The target is a serine peptidase of the prolyl oligopeptidase family, from Eubacteriales.

Target sequence: MKTTTLKYKKLDYILSVPDDFSEDRKYPLIVFLHGAGGRGTDINMICSNPYFEITSKYEFDAVTFAPQCYANSWFDIFEALQDFIKFAVSHKFIMTEKVYLVGASMGGYATWQMAMTMPHLFAAIVPICGGGMYWNAGRLKNIKIWAYHGSEDETVFVEESVKMVDAVNAAGGDARLTVCNGVGHNSWINAYNSKELFQWLFAQTNNHEVCEVKGFDNQELFG

The site was an exposed strand around the target's Leu177 and Val179, flanked by loops and helices.

The starting design was an 83-residue minibinder: ELKARLKGLSEEIRRLVEADSDYDYPQPPPIHAFYNPETGTYTFVVRDEDGNIIDVIEGVPPEKFLEYLKKAREIIEKYLRRR

Predicted structure:
Amino acid sequence: MKTTTLKYKKLDYILSVPDDFSEDRKYPLIVFLHGAGGRGTDINMICSNPYFEITSKYEFDAVTFAPQCYANSWFDIFEALQDFIKFAVSHKFIMTEKVYLVGASMGGYATWQMAMTMPHLFAAIVPICGGGMYWNAGRLKNIKIWAYHGSEDETVFVEESVKMVDAVNAAGGDARLTVCNGVGHNSWINAYNSKELFQWLFAQTNNHEVCEVKGFDNQELFG
Amino acid sequence: ELKARLKGLSEEIRRLVEADSDYDYPQPPPIHAFYNPETGTYTFVVRDEDGNIIDVIEGVPPEKFLEYLKKAREIIEKYLRRR
Repeated sequence: MKTTTLKYKKLDYILSVPDDFSEDRKYPLIVFLHGAGGRGTDINMICSNPYFEITSKYEFDAVTFAPQCYANSWFDIFEALQDFIKFAVSHKFIMTEKVYLVGASMGGYATWQMAMTMPHLFAAIVPICGGGMYWNAGRLKNIKIWAYHGSEDETVFVEESVKMVDAVNAAGGDARLTVCNGVGHNSWINAYNSKELFQWLFAQTNNHEVCEVKGFDNQELFG
Repeated sequence: ELKARLKGLSEEIRRLVEADSDYDYPQPPPIHAFYNPETGTYTFVVRDEDGNIIDVIEGVPPEKFLEYLKKAREIIEKYLRRR
């Protein structure tokens, strides 16, 4: 994987691409949302996130955009994050049917909420040790979901993921949960080390081509 | 200041890795919860570190999810004691 640091408006971000990357190809997209420990203006904090170290061994044939939160939470800058994700999807080398969100802790909450805000954009999400507004989960019914949580998490109780997953399923969606038995508030290590999780992720495809893919025409969205 | 922030993050990660080394990683076996829309219930699948299924709990009602999660954890504890 090759990485570079870039800036879009106020957001510093990492772009990670395959070693044989070509702008003339199309790739699946992961947007990675770090937890509270990555907040700041020093992008090297995101470069050293365990996500990149652990997942580099898989040599994804995909691109990753990982913005840095410059505020106290993603929710303080939620509109900026939403604009950033639209910017990431706008690149001509993105398979718009294979757009994914992955996030842990604070980023897990942001993953849940962003998917509820733009439910037509994502094929699948991986919210890790987070939670959300479970009464709003009906908006997620067309998104494939694999959540992770530690059974001993005392920072964000496992009930937060259970509520979200069950609310999605009750609304007719497709959500699964992996509970990392005996793990506290670091279940993202378990998720990043799961080859099966990423094999599942890259198999998911967004089938909104007739209605919503045309609504995301690059000229109209990114003008 | 930058080095201090990076060192602080590395320190936290080292603590987490050390705690994981006190537990056999990748472990204990996770509990995978899959929803069956035809029955309205969950199936809990417990796998070992090699991906082999060591137990399956079918027909878990949503309102008893956490109760059955505790039962699945007891199964894992018995499995670990046999190793």

Its first strand paired with that target strand, and its third helix lay alongside. All structures were computed, and each effect came from comparing modelled interfaces rather than from measurement. Each variant was built on, and compared with, the best design so far, called the reference.

The first variant carried P62D, and predicted affinity fell sharply. The binder's Pro62, in a loop, had only grazed the target's Asp166, and with aspartate the model found no convincing pose. A negative charge near Asp166 may have been repelled, or the loop may have needed proline's rigidity.

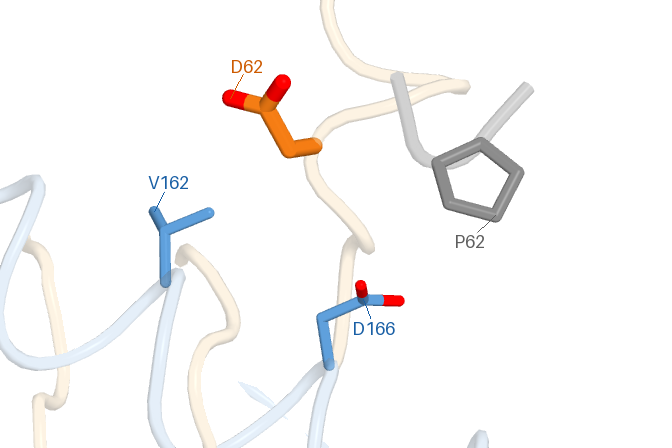
P62D laid onto the earlier pose near the target's Val162 and Asp166, with the old side chain gray, the new one orange and target residues blue. The close-ups each come from a single predicted structure, whose polar contacts are dashed; some don't hold up in repeat predictions, and the text doesn't count them.

With L66K, the modelled interaction became much weaker. Leu66, on the binder's third helix, had rested against the target's Glu159. Lysine could in principle have paired with that acid, yet no reliable pose emerged, suggesting that nonpolar packing mattered more here than opposite charges.

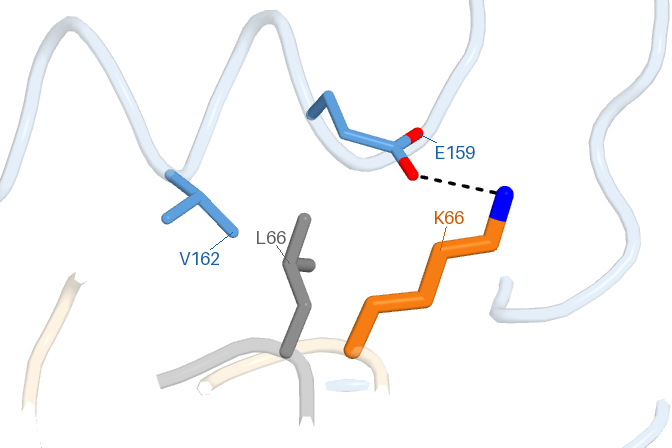
L66K beside the target's Glu159 and Val162.

A33E and I76T together made the binder far less likely to bind, by the model. Its Ala33, in the first strand, had hydrogen-bonded backbone to backbone with the target's Leu177, while its Ile76, on the third helix, had leaned on the target's Asn181. The variant had no dependable pose. Glutamate may have crowded the paired strands, but the two effects could not be separated.

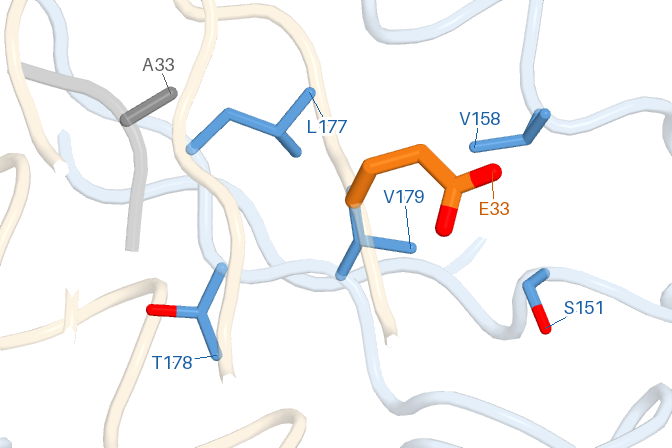
A33E laid onto the earlier pose, among the target's Ser151, Val158, Leu177, Thr178 and Val179.

L2I and A19Q came next, and computed binding went up. Neither position, in the binder's first and second helices respectively, touched the target consistently before or after. The pose shifted, however, and the binder's Pro28 gained packing against the target's Val183 and Asn190, so the benefit was probably indirect. This variant became the reference.

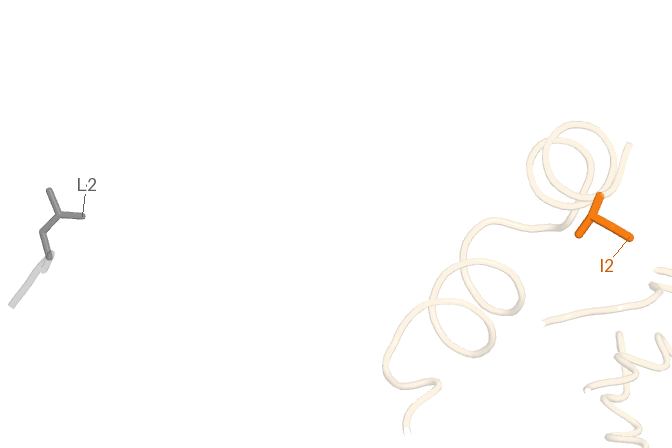
L2I, with the old binder laid onto the new pose and no target residue close enough to draw.

Reversing one of those substitutions with I2L left predicted affinity about the same. The pose moved, but the binder's residue 2 still had no stable contact with the target. This pointed to A19Q as the source of the earlier gain. The reference kept Ile2.

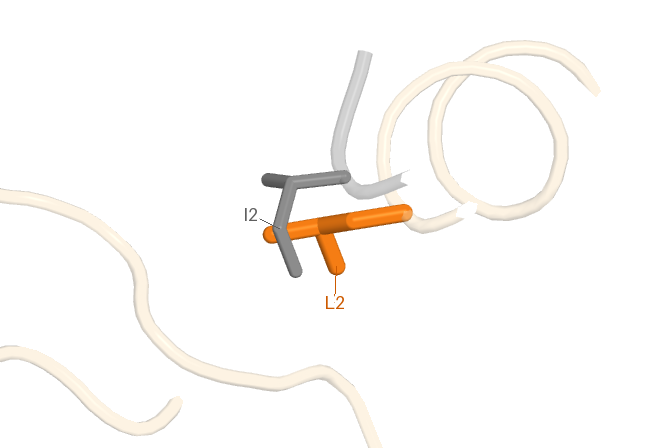
I2L, with no target residue near enough to show.

I76V lowered predicted affinity. The binder's Val76 still lay against the target's Asn181, as isoleucine had, though the pose shifted. Valine is one carbon smaller and presumably filled the space less well.

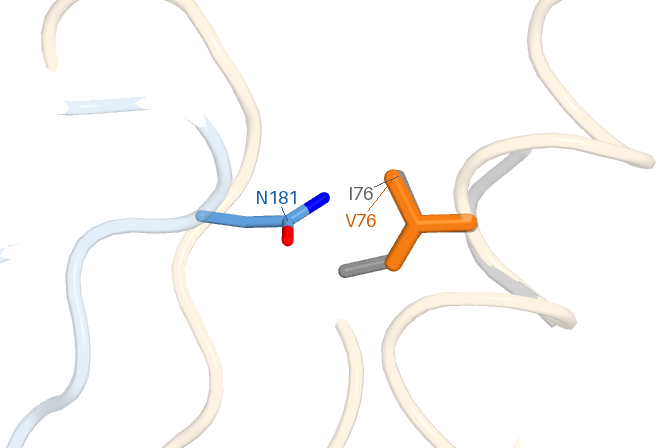
I76V next to the target's Asn181.

On L66G, computed binding went down steeply. The binder's Leu66 had packed against the target's Glu159, whereas glycine made no lasting contact and the pose changed. Glycine offers no side chain to bury and also tends to destabilize helices, and either could have contributed.

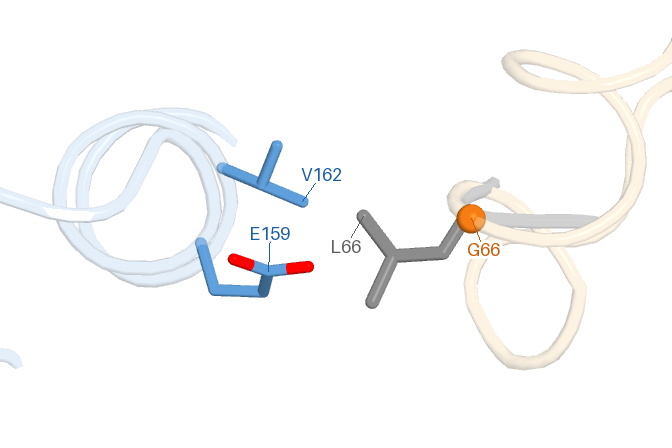
L66G opposite the target's Glu159 and Val162.

D20N made the modelled interaction stronger. Asp20, in a binder loop, had made no persistent contact, but in the shifted pose Asn20 settled against the target's Glu196. An amide keeps roughly the shape of aspartate without its charge, which probably eased the approach to that acidic residue. The substitution joined the reference.

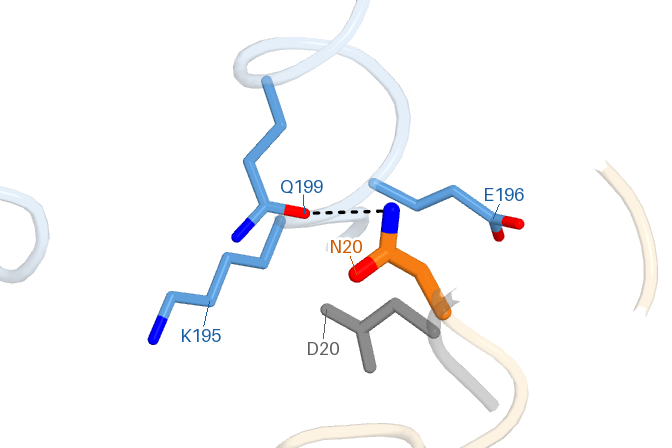
D20N near the target's Lys195, Glu196 and Gln199.

I2L was tried on this reference, and computed binding hardly changed. Neither isoleucine nor leucine at this binder position engaged the target steadily, and Ile2 stayed.

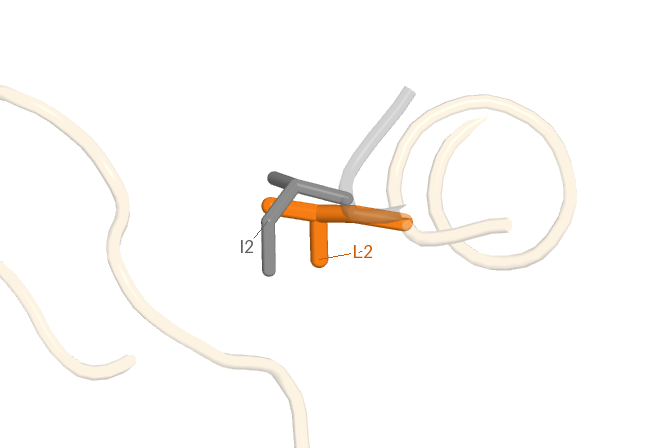
I2L, with no target residue within drawing range.

With I76Q, predicted affinity decreased. The binder's Gln76 hydrogen-bonded to the target's Asn181 in place of isoleucine's packing, and the binder's Arg73 and Glu77 also gained contacts with that asparagine. Exposed hydrogen bonds compete with water, so these may have been worth less than a snug nonpolar fit.

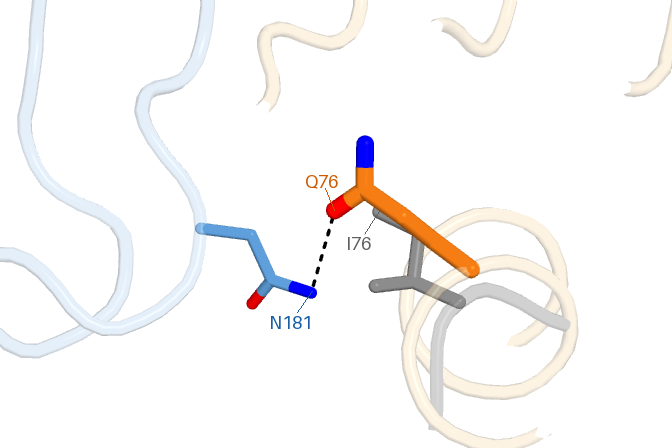
I76Q beside the target's Asn181.

The loop substitutions N20T and Q27K weakened the modelled interaction. The binder's residue 20 moved from the target's Glu196 to Trp146. The binder's Gln27 had hydrogen-bonded to the backbone of the target's Asn193, while lysine only brushed Asn193 and Ser194. New hydrogen bonds, from the binder's Gln19 to the target's Arg176 and from its Asp22 and Tyr23 to the target's Glu196, did not compensate. Either substitution could have been responsible.

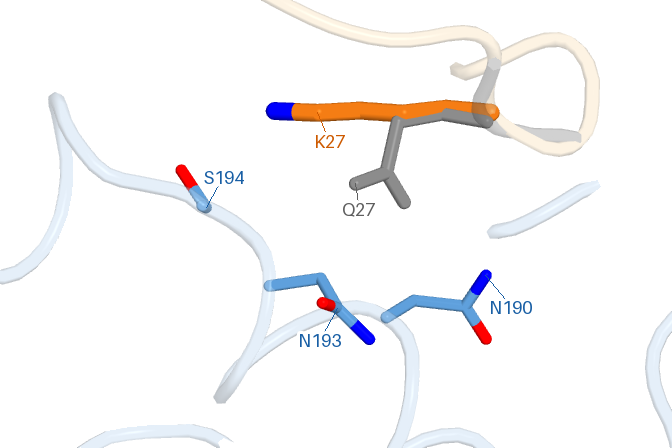
Q27K near the target's Asn190, Asn193 and Ser194.

P28H with P29D sent predicted affinity far down. In the loop preceding the binder's first strand, Pro28 had nestled against the target's Val183 and Asn190, and histidine kept only Val183. The binder's Pro29 had formed a backbone hydrogen bond with the target's Asn181, whereas aspartate scarcely reached Val179 and Asn181. The pose shifted, perhaps because the two prolines had held the loop in shape.

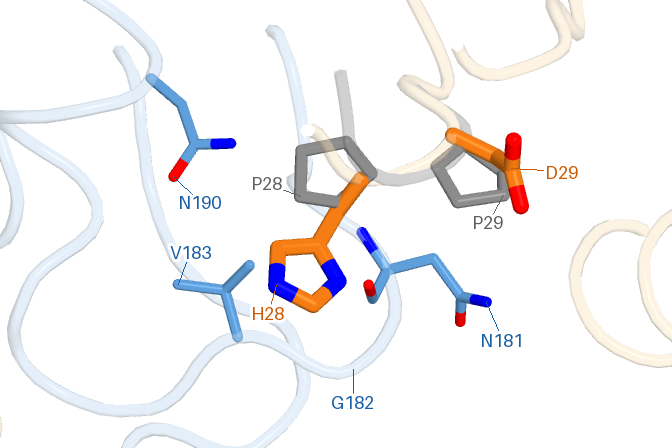
P28H and P29D with the target's Asn181, Gly182, Val183 and Asn190.

After P30R, the binder was more likely to bind, by the model. Pro30, in its first strand, had made only glancing contact with the target's Thr178 and Val179, while arginine lay across Thr178 and Cys180. The binder's Ser21 also gained a hydrogen bond to the target's Gln199, and its Asp22 bonded to and packed against the target's Ser194. Arginine's long aliphatic stem probably covered surface that proline could not reach. Arg30 was carried forward.

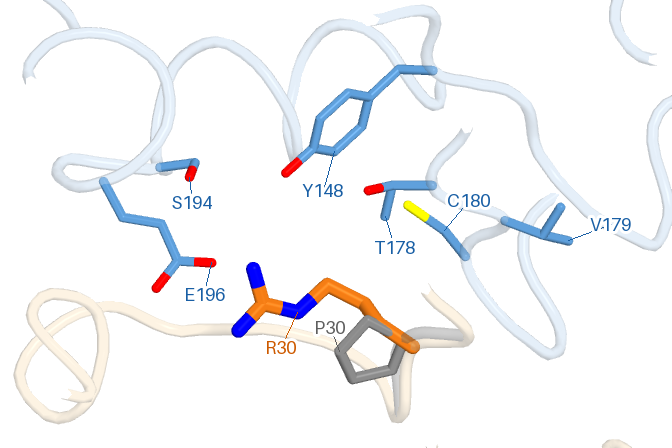
P30R among the target's Tyr148, Thr178, Val179, Cys180, Ser194 and Glu196.

Pairing I13M with L66E caused a large fall in predicted affinity. Ile13, on the binder's second helix, had only skimmed the target's Arg176, while the binder's Leu66 had covered the target's Glu159 and Val162. No credible pose remained. Glutamate facing Glu159 was a plausible cause, consistent with the other losses at position 66, although I13M was never tested alone.

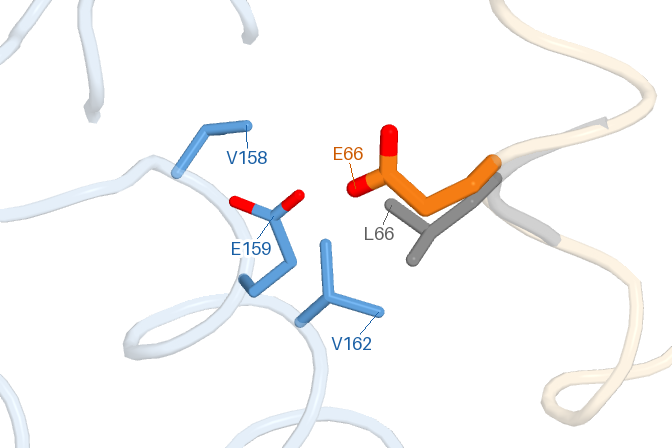
L66E laid onto the earlier pose by the target's Val158, Glu159 and Val162.

L66V brought computed binding down. The binder's Val66 still met the target's Glu159 but no longer reached Val162. The binder's Tyr42 gained packing on the target's Asp166, while its Ser21 and Asp22 lost their contacts with the target's Gln199 and Ser194. Nonpolar character apparently helped here, but leucine's reach was needed too.

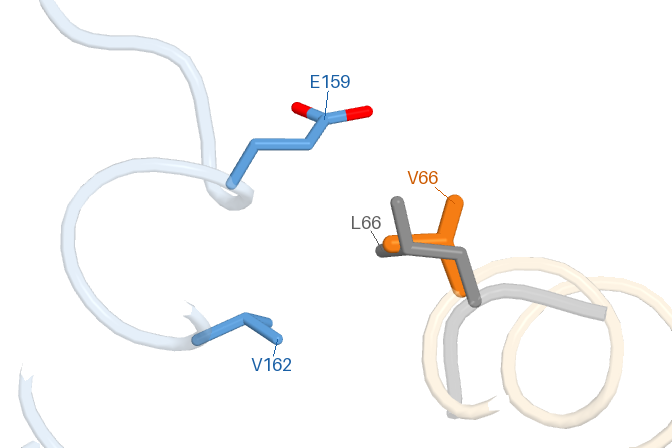
L66V facing the target's Glu159 and Val162.

With I31L, predicted affinity decreased greatly. This residue in the binder's first strand kept its backbone hydrogen bond to the target's Val179, so the local contact did not explain the result. Farther away, the binder's Ser21 and Asp22 lost hydrogen bonds to the target's Gln199 and Glu196 backbone. Isoleucine is beta-branched and favors strands more than leucine does, so it may have supported the fold.

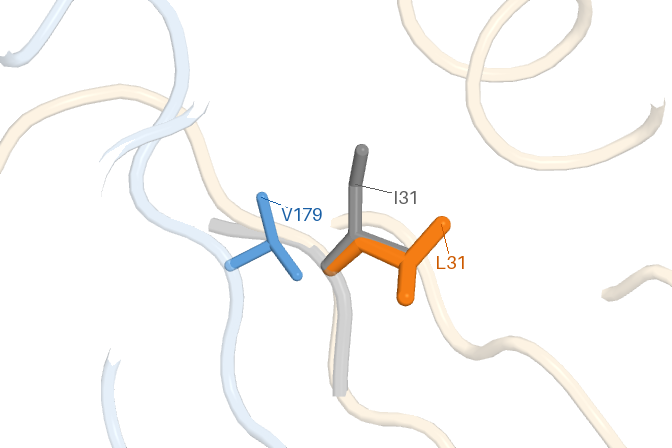
I31L beside the target's Val179.

F34N left the modelled interaction about as strong as before. Phe34, in the binder's first strand, had lain against the target's Arg176, which asparagine hardly touched. The binder's Gln27 gained packing on the target's Asn190, while its Leu16 lost the target's Trp146 and Glu196 and its Ser21 lost Gln199. The ring seemed dispensable, though the reference retained it.

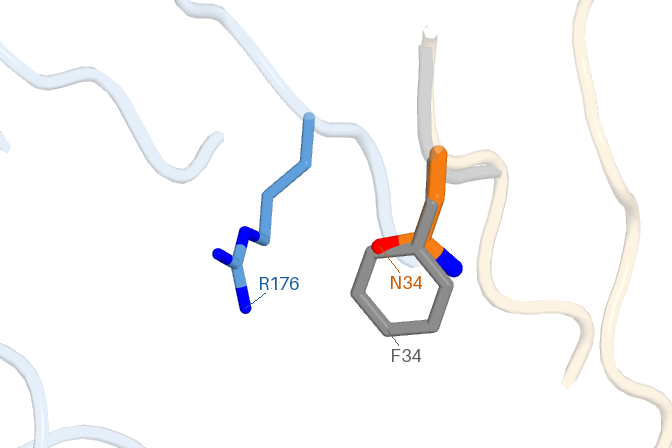
F34N next to the target's Arg176.

The best design overall carried L2I, A19Q, D20N and P30R. Its predicted affinity was far above that of the start, and its interface was modelled with confidence.

Final sequence: EIKARLKGLSEEIRRLVEQNSDYDYPQPPRIHAFYNPETGTYTFVVRDEDGNIIDVIEGVPPEKFLEYLKKAREIIEKYLRRR

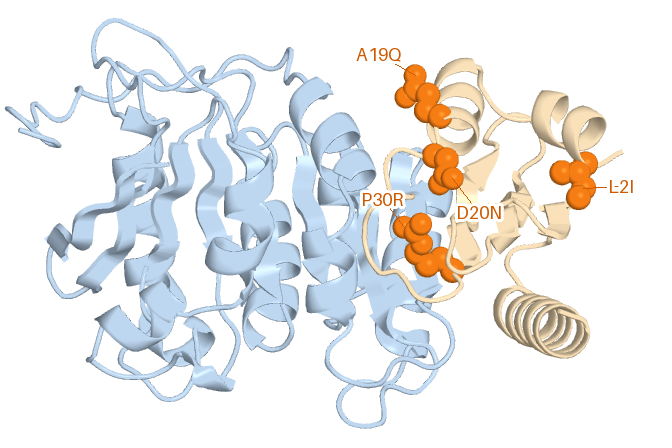
The final complex, with the target pale blue, the binder pale orange and side chains that differ from the start as orange spheres.

For this target, the predictions favored a binder that extended the exposed strand, with Pro29, Ile31 and Ala33 bonding through their backbones to the target's Asn181, Val179 and Leu177. They preferred isoleucine over leucine at binder position 31 and a long arginine at 30, and tolerated asparagine at 34. On the binder's third helix, they favored leucine at 66 over the target's Glu159 and Val162, and isoleucine at 76 against the target's Asn181. The binder's Phe65 and Leu69 added nonpolar packing, and its Arg73 formed a salt bridge with the target's Glu152, though these were never varied. Toward the interface's edge, neutral amides suited binder positions 19 and 20.

The predictions argued against smaller, polar or charged replacements at binder positions 66 and 76, aspartate at 20 or 62, and replacing the prolines at 28 and 29 together. Even opposite polar target residues, the model often preferred a well-fitting nonpolar side chain to an extra charge or hydrogen bond.